Researcher: The target is archaeal elongation factor 1-beta: MGEVLVTYKIMPEGVETDLDGLLSKIKEKINVERIEKEPIAFGLVALKVSVRVEDAGRATEEIEKFLSELTEVGSVEVVEMTRLL
The starting antibody Fv is: VH: EVQLVESGGGLVQPGGSLRLSCAASGFTSRDLGHSWVRQAPGKGLEWVANIDAYTGSTYYLDSLKGRFTISRDNAKNSLYLQMNSLRAEDTAVYYCARFGLKNGEISYPWGQGTLVTVSS VL: DIQMTQSPSSLSASVGDRVTITCRASQGISSMLAWYQQKPGKAPKLLLYAASTLQSGVPSRFSGSGSGTDFTLTISSLQPEDFATYYCQQDDSYPWTFGQGTKVEIK

Predicted complex (target, then binder):
């Protein structure tokens, strides 16, 4: 049974969304391994957060659902999955 | 399928005013912002103004501040550009454009434009 | 304001040629650059954003590269429908600014 590092790309609701406030909400519920702010275009900046999860699959879906339900979040996509030894 | 249709262009004398409209239909993406961009005959593109879809904050090309006002009417799904104190150099085709997200990707459709001619 | 300088202003090429258009910003804009195609009498169409991200539905013969101040748009094998004027645009800061355009003509 191994862990997986899952990276979520989080598109905020708007160009002027408070990313630091959003990140704080995420950290209250999820143990985030890595954080990156990724400028996209036209003033839009995405958050990429990486999380260690068990190799069960359900945790990945539950995290994605939680993120997608935040009011500050426009969309969520898993962009990377890496098995850890 | 997104459709943007500009209207309100025409011939106006220097110092006059016009109000451009941009009606949108068929949007299934999430809006991030709305833009006006103009193109003088035979010339390149010049950004005019933006309005943020979330906050309503407005941004203008500095030389147009105070003369041009961008606004929107969400009930009519329409974008407007009020142009006052028009000058000959404002003669251009005016495009509206609407950027948003579709499937996590940027979408930035443009209308076909409306011609504004400022001449004596 | 950030000035965008395109090169060349125009070019002629044959179907099947590789075409490269360059765009230089007067200051660093990281990867905050978009490319547009405009055909005569039509509105511009977004081709790429974030310097290298291809818009959905745009043919894979179009590609972009660069970061900082120097950017390129490449058409790997020019097609007859690629006759158009191409514009770069920085979106790093307001006012957003465009290059002056590059007209691509098919021989």
């Amino acid at each position: 049974m191994g862990e997986v590092l899952v990276t979520y790309k989080i598109m905020p609701e708007g160009v002027e969304t408070d990313l630091d406030g959003l990140l704080s909400k995420i950290k209250e519920k999820i143990n985030v391994e890595r954080i990156e702010k990724e400028p996209i275009a036209f003033g839009l900046v995405a958050l990429k957060v990486s999380v260690r999860v068990e190799d069960a699959g359900r945790a990945t879906e539950e995290i994605e659902k939680f993120l997608s339900e935040l009011t500050e979040v426009g969309s969520v996509e898993v962009v990377e999955m890496t098995r850890l030894l | 399928e997104v459709q943007l249709v500009e209207s309100g262009g025409g011939l106006v004398q220097p110092g006059g005013s016009l109000r451009l409209s941009c009606a949108a239909s068929g949007f299934t993406s999430r809006d991030l912002g709305h833009s006006w961009v103009r193109q003088a005959p035979g010339k390149g593109l010049e950004w005019v103004a933006n309005i943020d879809a979330y906050t309503g904050s407005t941004y203008y090309l500095d030389s147009l501040k105070g003369r041009f006002t961008i606004s929107r009417d969400n009930a009519k799904n329409s974008l407007y550009l009020q142009m006052n104190s028009l000058r000959a150099e404002d003669t251009a085709v005016y495009y509206c454009a609407r950027f948003g997200l579709k499937n996590g990707e940027i979408s930035y459709p443009w209308g076909q434009g409306t011609l504004v001619t400022v001449s004596s | 304001d950030i000035q965008m300088t395109q090169s060349p202003s125009s070019l002629s090429a044959s179907v099947g040629d590789r075409v490269t258009i360059t765009c230089r910003a007067s200051q660093g804009i990281s990867s905050m650059l978009a490319w547009y195609q405009q055909k005569p009498g039509k509105a511009p169409k977004l081709l790429l954003y974030a310097a290298s991200t291809l818009q959905s539905g745009v043919p894979s013969r179009f590609s972009g590269s660069g970061s900082g101040t120097d950017f390129t748009l490449t058409i790997s094998s020019l097609q007859p429908e690629d006759f158009a004027t191409y514009y770069c645009q920085q979106d790093d800061s307001y006012p957003w600014t465009f290059g002056q355009g590059t007209k691509v003509e098919i021989k």
How does it sit?

Modeller: These structures and binding effects are model predictions, and experiments might show otherwise. H: and L: mark the antibody's heavy and light chains, each numbered sequentially, and unprefixed residues are the target's. F42, on a target loop, is surrounded by H:F99, H:I106, H:Y108, L:L46, L:D91 and L:W96. On another loop, E16 takes hydrogen bonds from H:T55, H:S57 and H:Y59, while E13 forms a salt bridge with H:R30.

Researcher: What does H:Y108->F + L:W96->R do? Both original rings pack against F42.

Modeller: It is predicted to diminish binding. H:F108 keeps its contact, but L:R96 only grazes F42 and G43. A charged chain probably replaces tryptophan poorly beside a phenyl ring.

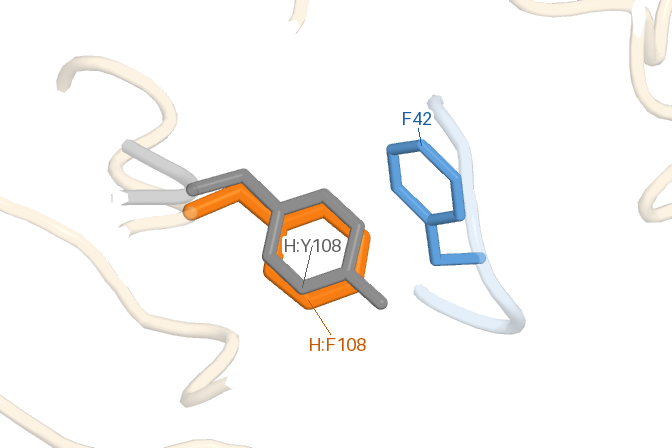
H:Y108->F beside F42, with the old side chain gray, the new one orange and target residues blue. Only one of the repeated predictions is pictured each time, with dashes for its possible hydrogen bonds; some don't hold up in repeat predictions, and the text doesn't count them.

Researcher: And H:D52->A + H:Y54->K + H:G100->V? H:D52 lies against the like-charged E16, H:Y54 against E13 and G14, and H:G100 has no steady contact.

Modeller: Predicted binding is essentially unchanged, so the parent stays. H:K54 forms a salt bridge with E13, H:A52 skims V15 and E16, and H:V100 finds no partner. Better charge matching may just offset lost packing.

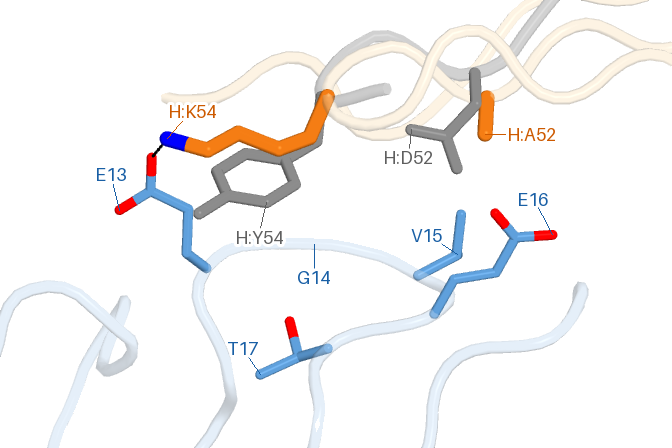
H:Y54->K and H:D52->A along target residues E13 to T17.

Researcher: Take H:Y54->K + H:G104->P + L:D91->N. Besides the tyrosine's contacts, H:G104 brushes M11 and S75, and L:D91 packs against A41 and F42, hydrogen-bonding to the F42 backbone.

Modeller: That is computed to be strongly unfavorable, with no reliable pose. The lysine was tolerated before, so suspicion falls on proline constraining CDR-H3 or on losing the aspartate.

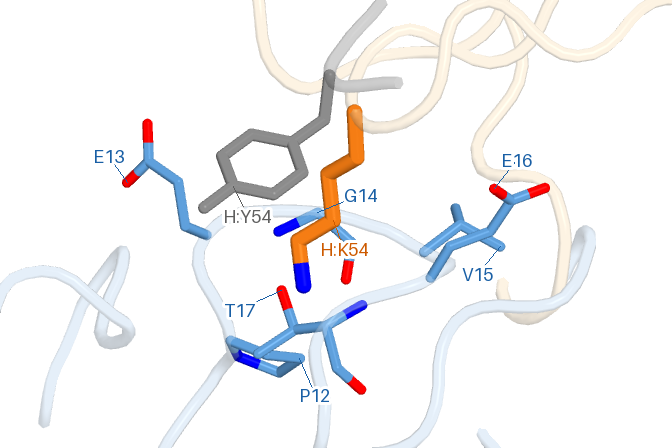
H:Y54->K near P12 to T17, with the variant laid onto the parent's pose.

Researcher: What about H:F99->S + H:I106->N? Both touch F42, and the isoleucine also meets I40.

Modeller: The pair is predicted to diminish binding sharply, and the placement becomes uncertain. Smaller or more polar side chains probably strip F42 of its hydrophobic surroundings.

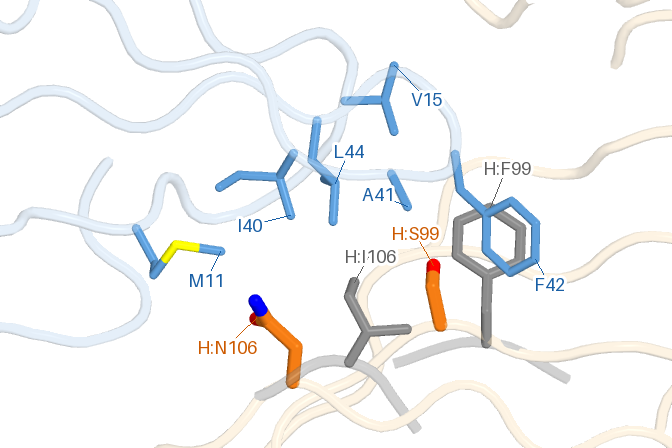
H:I106->N and H:F99->S around I40, A41, F42 and L44.

Researcher: How does H:D52->P + H:F99->W + L:D91->I fare? The first sits by E16, the others by F42.

Modeller: It is computed to be very unfavorable, leaving no dependable pose to inspect. Proline could distort CDR-H2, tryptophan could crowd F42, and isoleucine's side chain cannot hydrogen-bond.

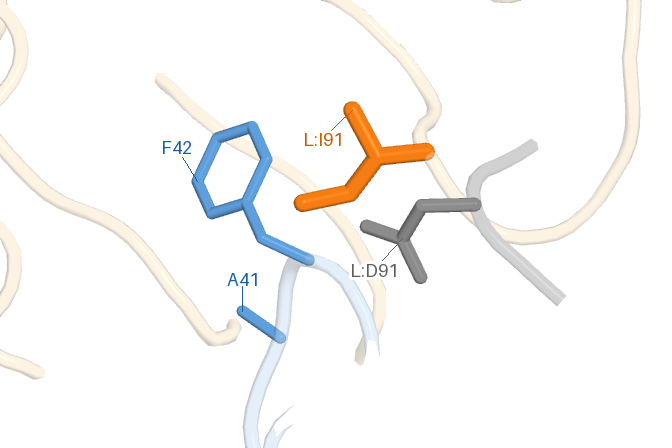
L:D91->I beside A41 and F42.

Researcher: Consider H:L32->I + H:Y54->Q + H:L101->R. H:L32 touches L44, H:Y54 touches E13 and G14, and H:L101 touches M11 and L44.

Modeller: These are predicted to diminish binding. H:I32 adds V15, but H:Q54 makes only glancing contact. H:R101 keeps M11 and hydrogen-bonds to the P12 and E13 backbone, yet leaves L44, and H:R30 stops packing against E13. The new bonds apparently do not repay the lost packing.

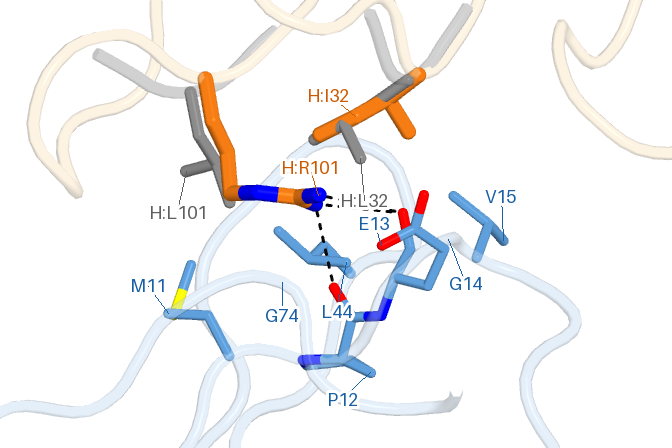
H:L101->R and H:L32->I near M11 to V15 and L44.

Researcher: What of H:D52->Y + H:F99->Y, at the E16 and F42 contacts?

Modeller: This design is predicted to boost binding and becomes the parent. H:Y52 packs against V15 and E16 without charge repulsion. H:Y99 keeps F42, adds V15 and hydrogen-bonds to the A41 backbone. Either could explain the gain.

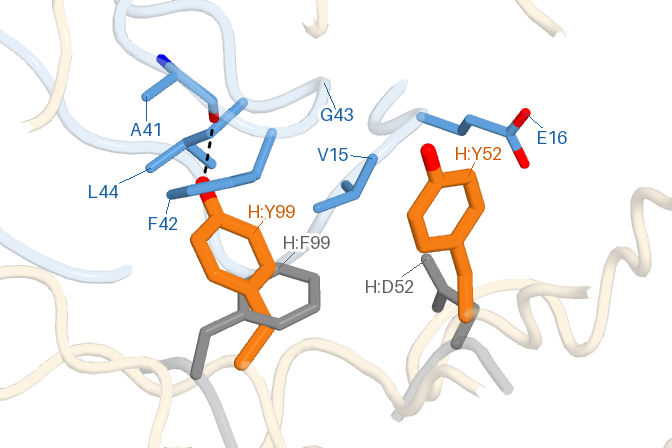
H:F99->Y and H:D52->Y near V15, E16, A41 and F42.

Researcher: And H:T55->Y + H:I106->Y? The threonine hydrogen-bonds to E16, and the isoleucine now rests on A41 and F42.

Modeller: The computed effect is highly unfavorable, and no clear pose emerges. The rings may be too bulky for one or both sites.

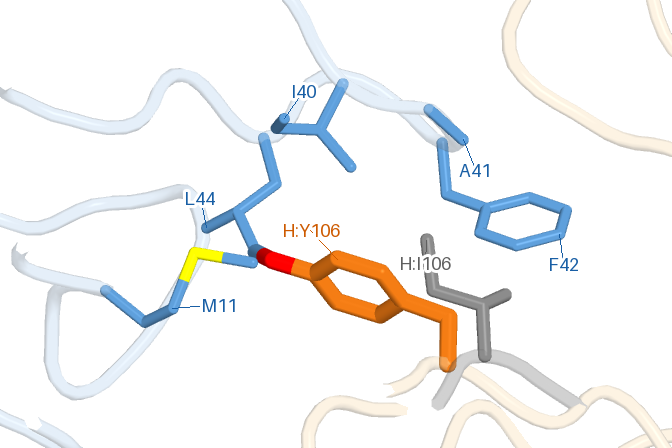
H:I106->Y near I40, A41, F42 and L44.

Researcher: What happens with H:Y54->K + H:Y99->D + L:Q89->S? H:Y54 covers E13, G14 and T17, H:Y99 meets V15, A41 and F42, and L:Q89 grazes F42.

Modeller: They are predicted to diminish binding greatly. H:D99 and L:S89 both lose F42. H:K54 shifts to hydrogen-bond with E16, which loses its bonds from H:S57 and H:Y59. Putting a charge in the hydrophobic pocket is the likeliest cause.

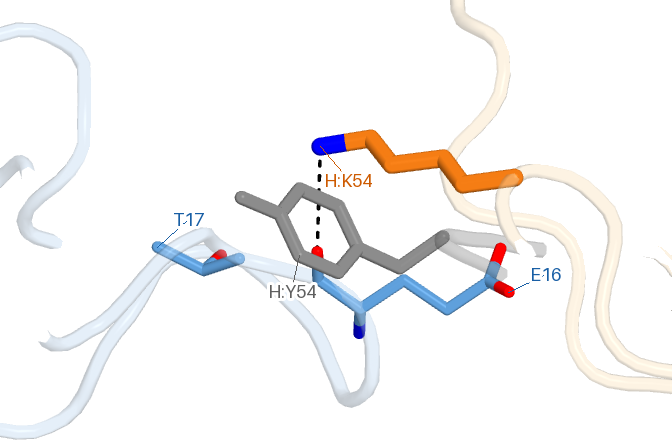
H:Y54->K near E16 and T17, with the parent laid onto the new pose.

Researcher: How about H:Y52->A + L:D91->E? The tyrosine lies on V15 and E16, and the aspartate holds A41 and F42.

Modeller: This is computed to be strongly unfavorable, without a trustworthy pose. H:A52 was tolerated in an earlier combination, which suggests glutamate is too long for L:91 despite keeping the charge.

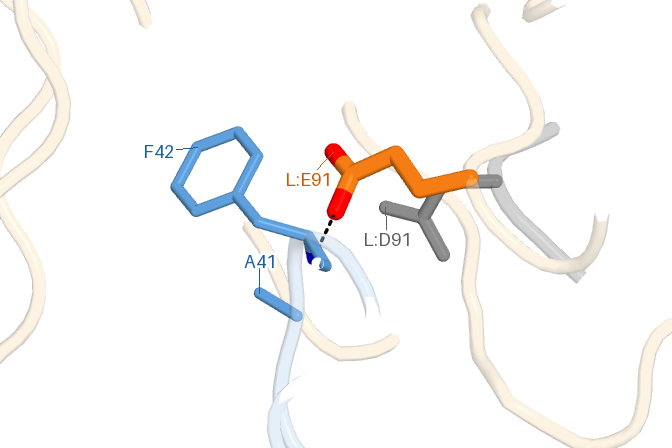
L:D91->E next to A41 and F42.

Researcher: Take H:Y54->L + H:Y99->F. H:Y54 touches E13, G14 and T17, and H:Y99 touches V15 and F42 and bonds to A41.

Modeller: The pair is computed to be favorable, making a new parent that retains H:Y52. H:L54 keeps the same partners, while the restored H:F99 packs only against F42. The A41 bond thus seems dispensable. Leucine may fit the loop better, though the contacts do not explain the gain.

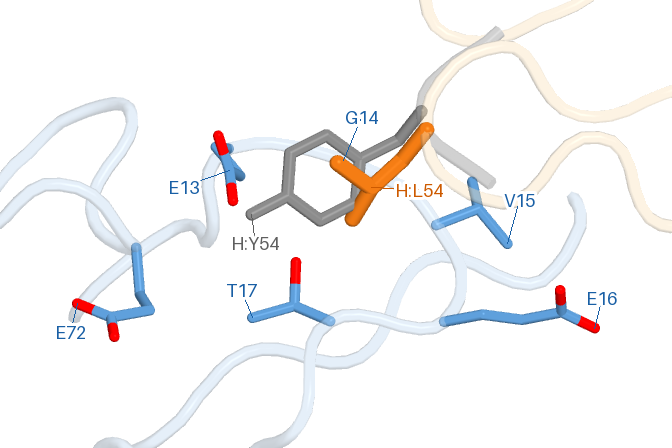
H:Y54->L along E13 to T17, with E72 also shown.

Researcher: What does L:M32->W + L:D91->N do? The methionine touches P39 and I40, and the aspartate A41 and F42.

Modeller: It is predicted to diminish binding markedly. L:W32 spreads over P39, A41 and G43 to V45. L:N91 keeps the F42 bond but loses A41, and H:L54 leaves E13. The large ring may displace the binder, or the aspartate's charge may matter.

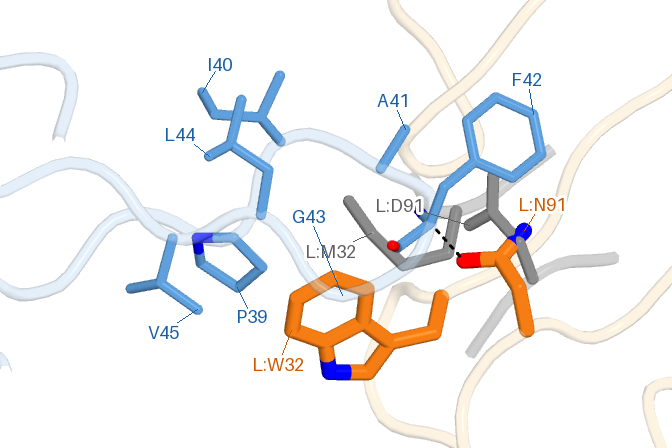
L:M32->W and L:D91->N along P39 to V45.

Researcher: And H:F99->M + L:Q89->M, where the first packs against F42 and the second scarcely reaches it?

Modeller: The computed effect is neutral, and the parent remains. Both methionines pack against F42, and H:M99 adds V15. The pocket apparently accepts a flexible hydrophobic chain.

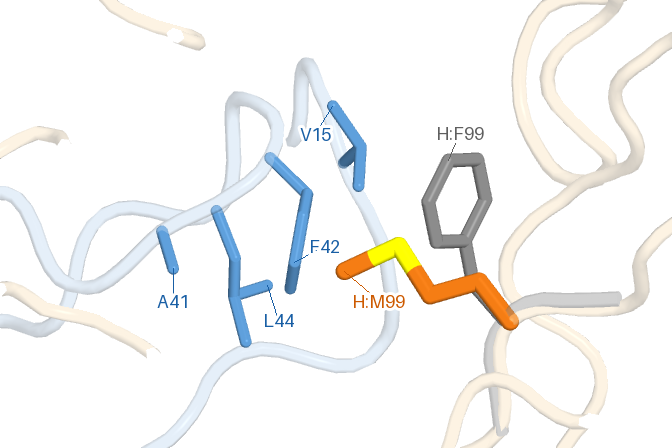
H:F99->M among V15, A41, F42 and L44.

Researcher: What about H:T55->S + H:F99->L, which contact E16 and F42 respectively?

Modeller: Again predicted binding hardly moves, so neither is kept. H:S55 preserves the hydrogen bond and H:L99 the packing. A small hydroxyl side chain and a medium-sized hydrophobe seem sufficient.

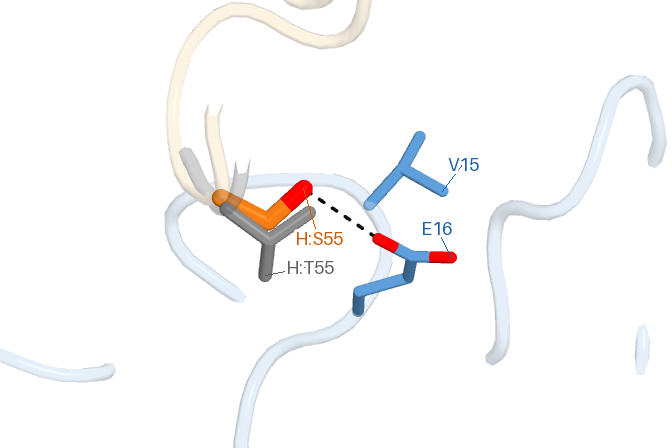
H:T55->S beside V15 and E16.

Researcher: Consider H:Y52->D + H:G100->Q + H:G104->F. The tyrosine covers V15 and E16, H:G100 has no lasting contact, and H:G104 brushes M11 and S75.

Modeller: Together they are predicted to boost binding, and this becomes the parent. H:F104 lies across K9, M11, S75, V76 and E77, and H:F99 adds V15 and L44. H:Q100 has no steady partner, and H:D52 again faces a like charge. Covering the strands with a ring is the likely benefit, though that mutation is not isolated.

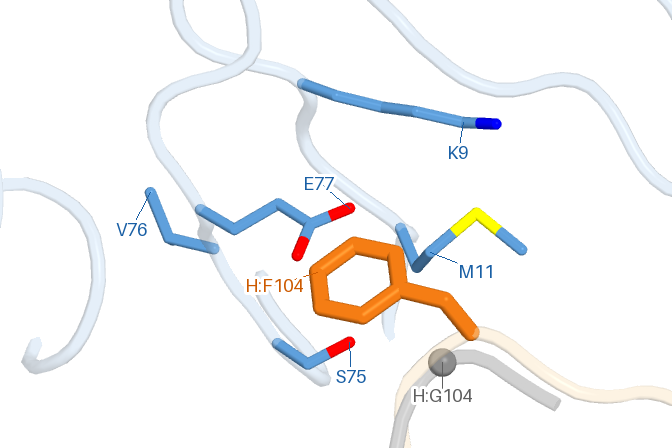
H:G104->F against K9, M11, S75, V76 and E77.

Researcher: What of H:L101->Y + H:F104->H? The leucine touches M11, and the phenylalanine covers that strand patch.

Modeller: They are computed to be very unfavorable. H:Y101 meets M11 and L44, but H:H104 keeps only E77, now with a hydrogen bond, and H:N103 loses its backbone bond to S75. One polar contact probably cannot replace broad packing, though the larger tyrosine may also shift the loop.

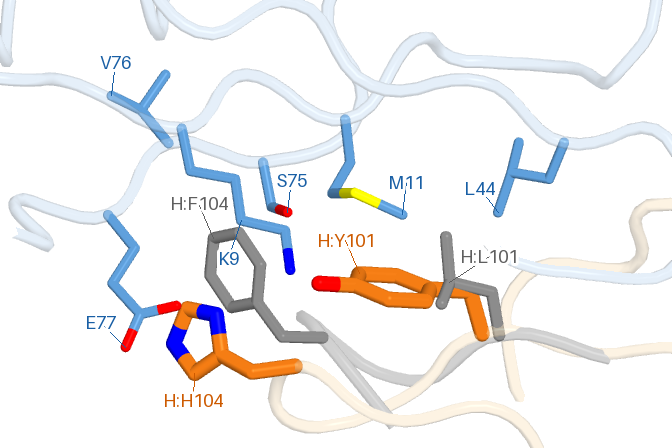
H:F104->H and H:L101->Y near K9, M11, L44 and S75 to E77.

Researcher: Which design is best overall?

Modeller: The one carrying H:Y54->L + H:G100->Q + H:G104->F, with H:D52 and H:F99 back as they began. Its modelled interface is confident, and the mutations are predicted to boost binding greatly over the start.
Its sequence is: VH: EVQLVESGGGLVQPGGSLRLSCAASGFTSRDLGHSWVRQAPGKGLEWVANIDALTGSTYYLDSLKGRFTISRDNAKNSLYLQMNSLRAEDTAVYYCARFQLKNFEISYPWGQGTLVTVSS VL: DIQMTQSPSSLSASVGDRVTITCRASQGISSMLAWYQQKPGKAPKLLLYAASTLQSGVPSRFSGSGSGTDFTLTISSLQPEDFATYYCQQDDSYPWTFGQGTKVEIK

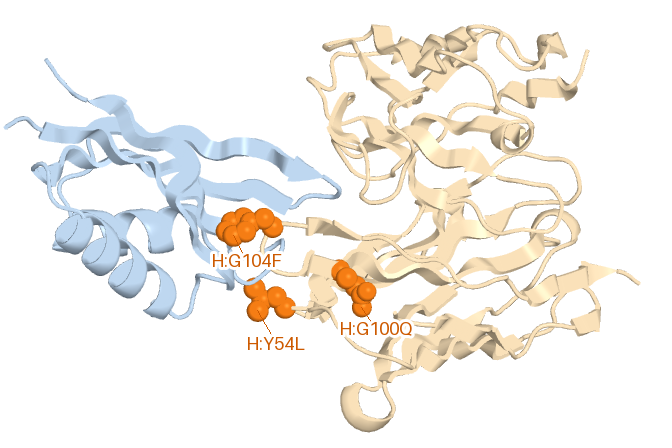
The final complex, with the target pale blue, the binder pale orange and side chains that differ from the start as orange spheres.

Researcher: So what does this target want from a binder?

Modeller: The predictions favor a hydrophobic pocket around F42, with F, Y, M or L at H:99, isoleucine at H:106, an aromatic ring at H:108 and tryptophan at L:96. They favor keeping L:D91 at the F42 backbone, since every design replacing it fares far worse, although always alongside other mutations.

For E16 they favor hydroxyl groups at H:55, H:57 and H:59, with H:55 kept small, while H:52 is more permissive. Leucines suit H:54 beside E13 and T17, and H:101 beside M11. Phenylalanine at H:104 extends the interface over the strands.

They disfavor charged or small polar replacements at H:99, H:106 and L:96, extra bulk at H:106 or L:32, and trading broad packing for a few hydrogen bonds. Most of these mutations come in combinations, so the verdict on any single one remains an inference.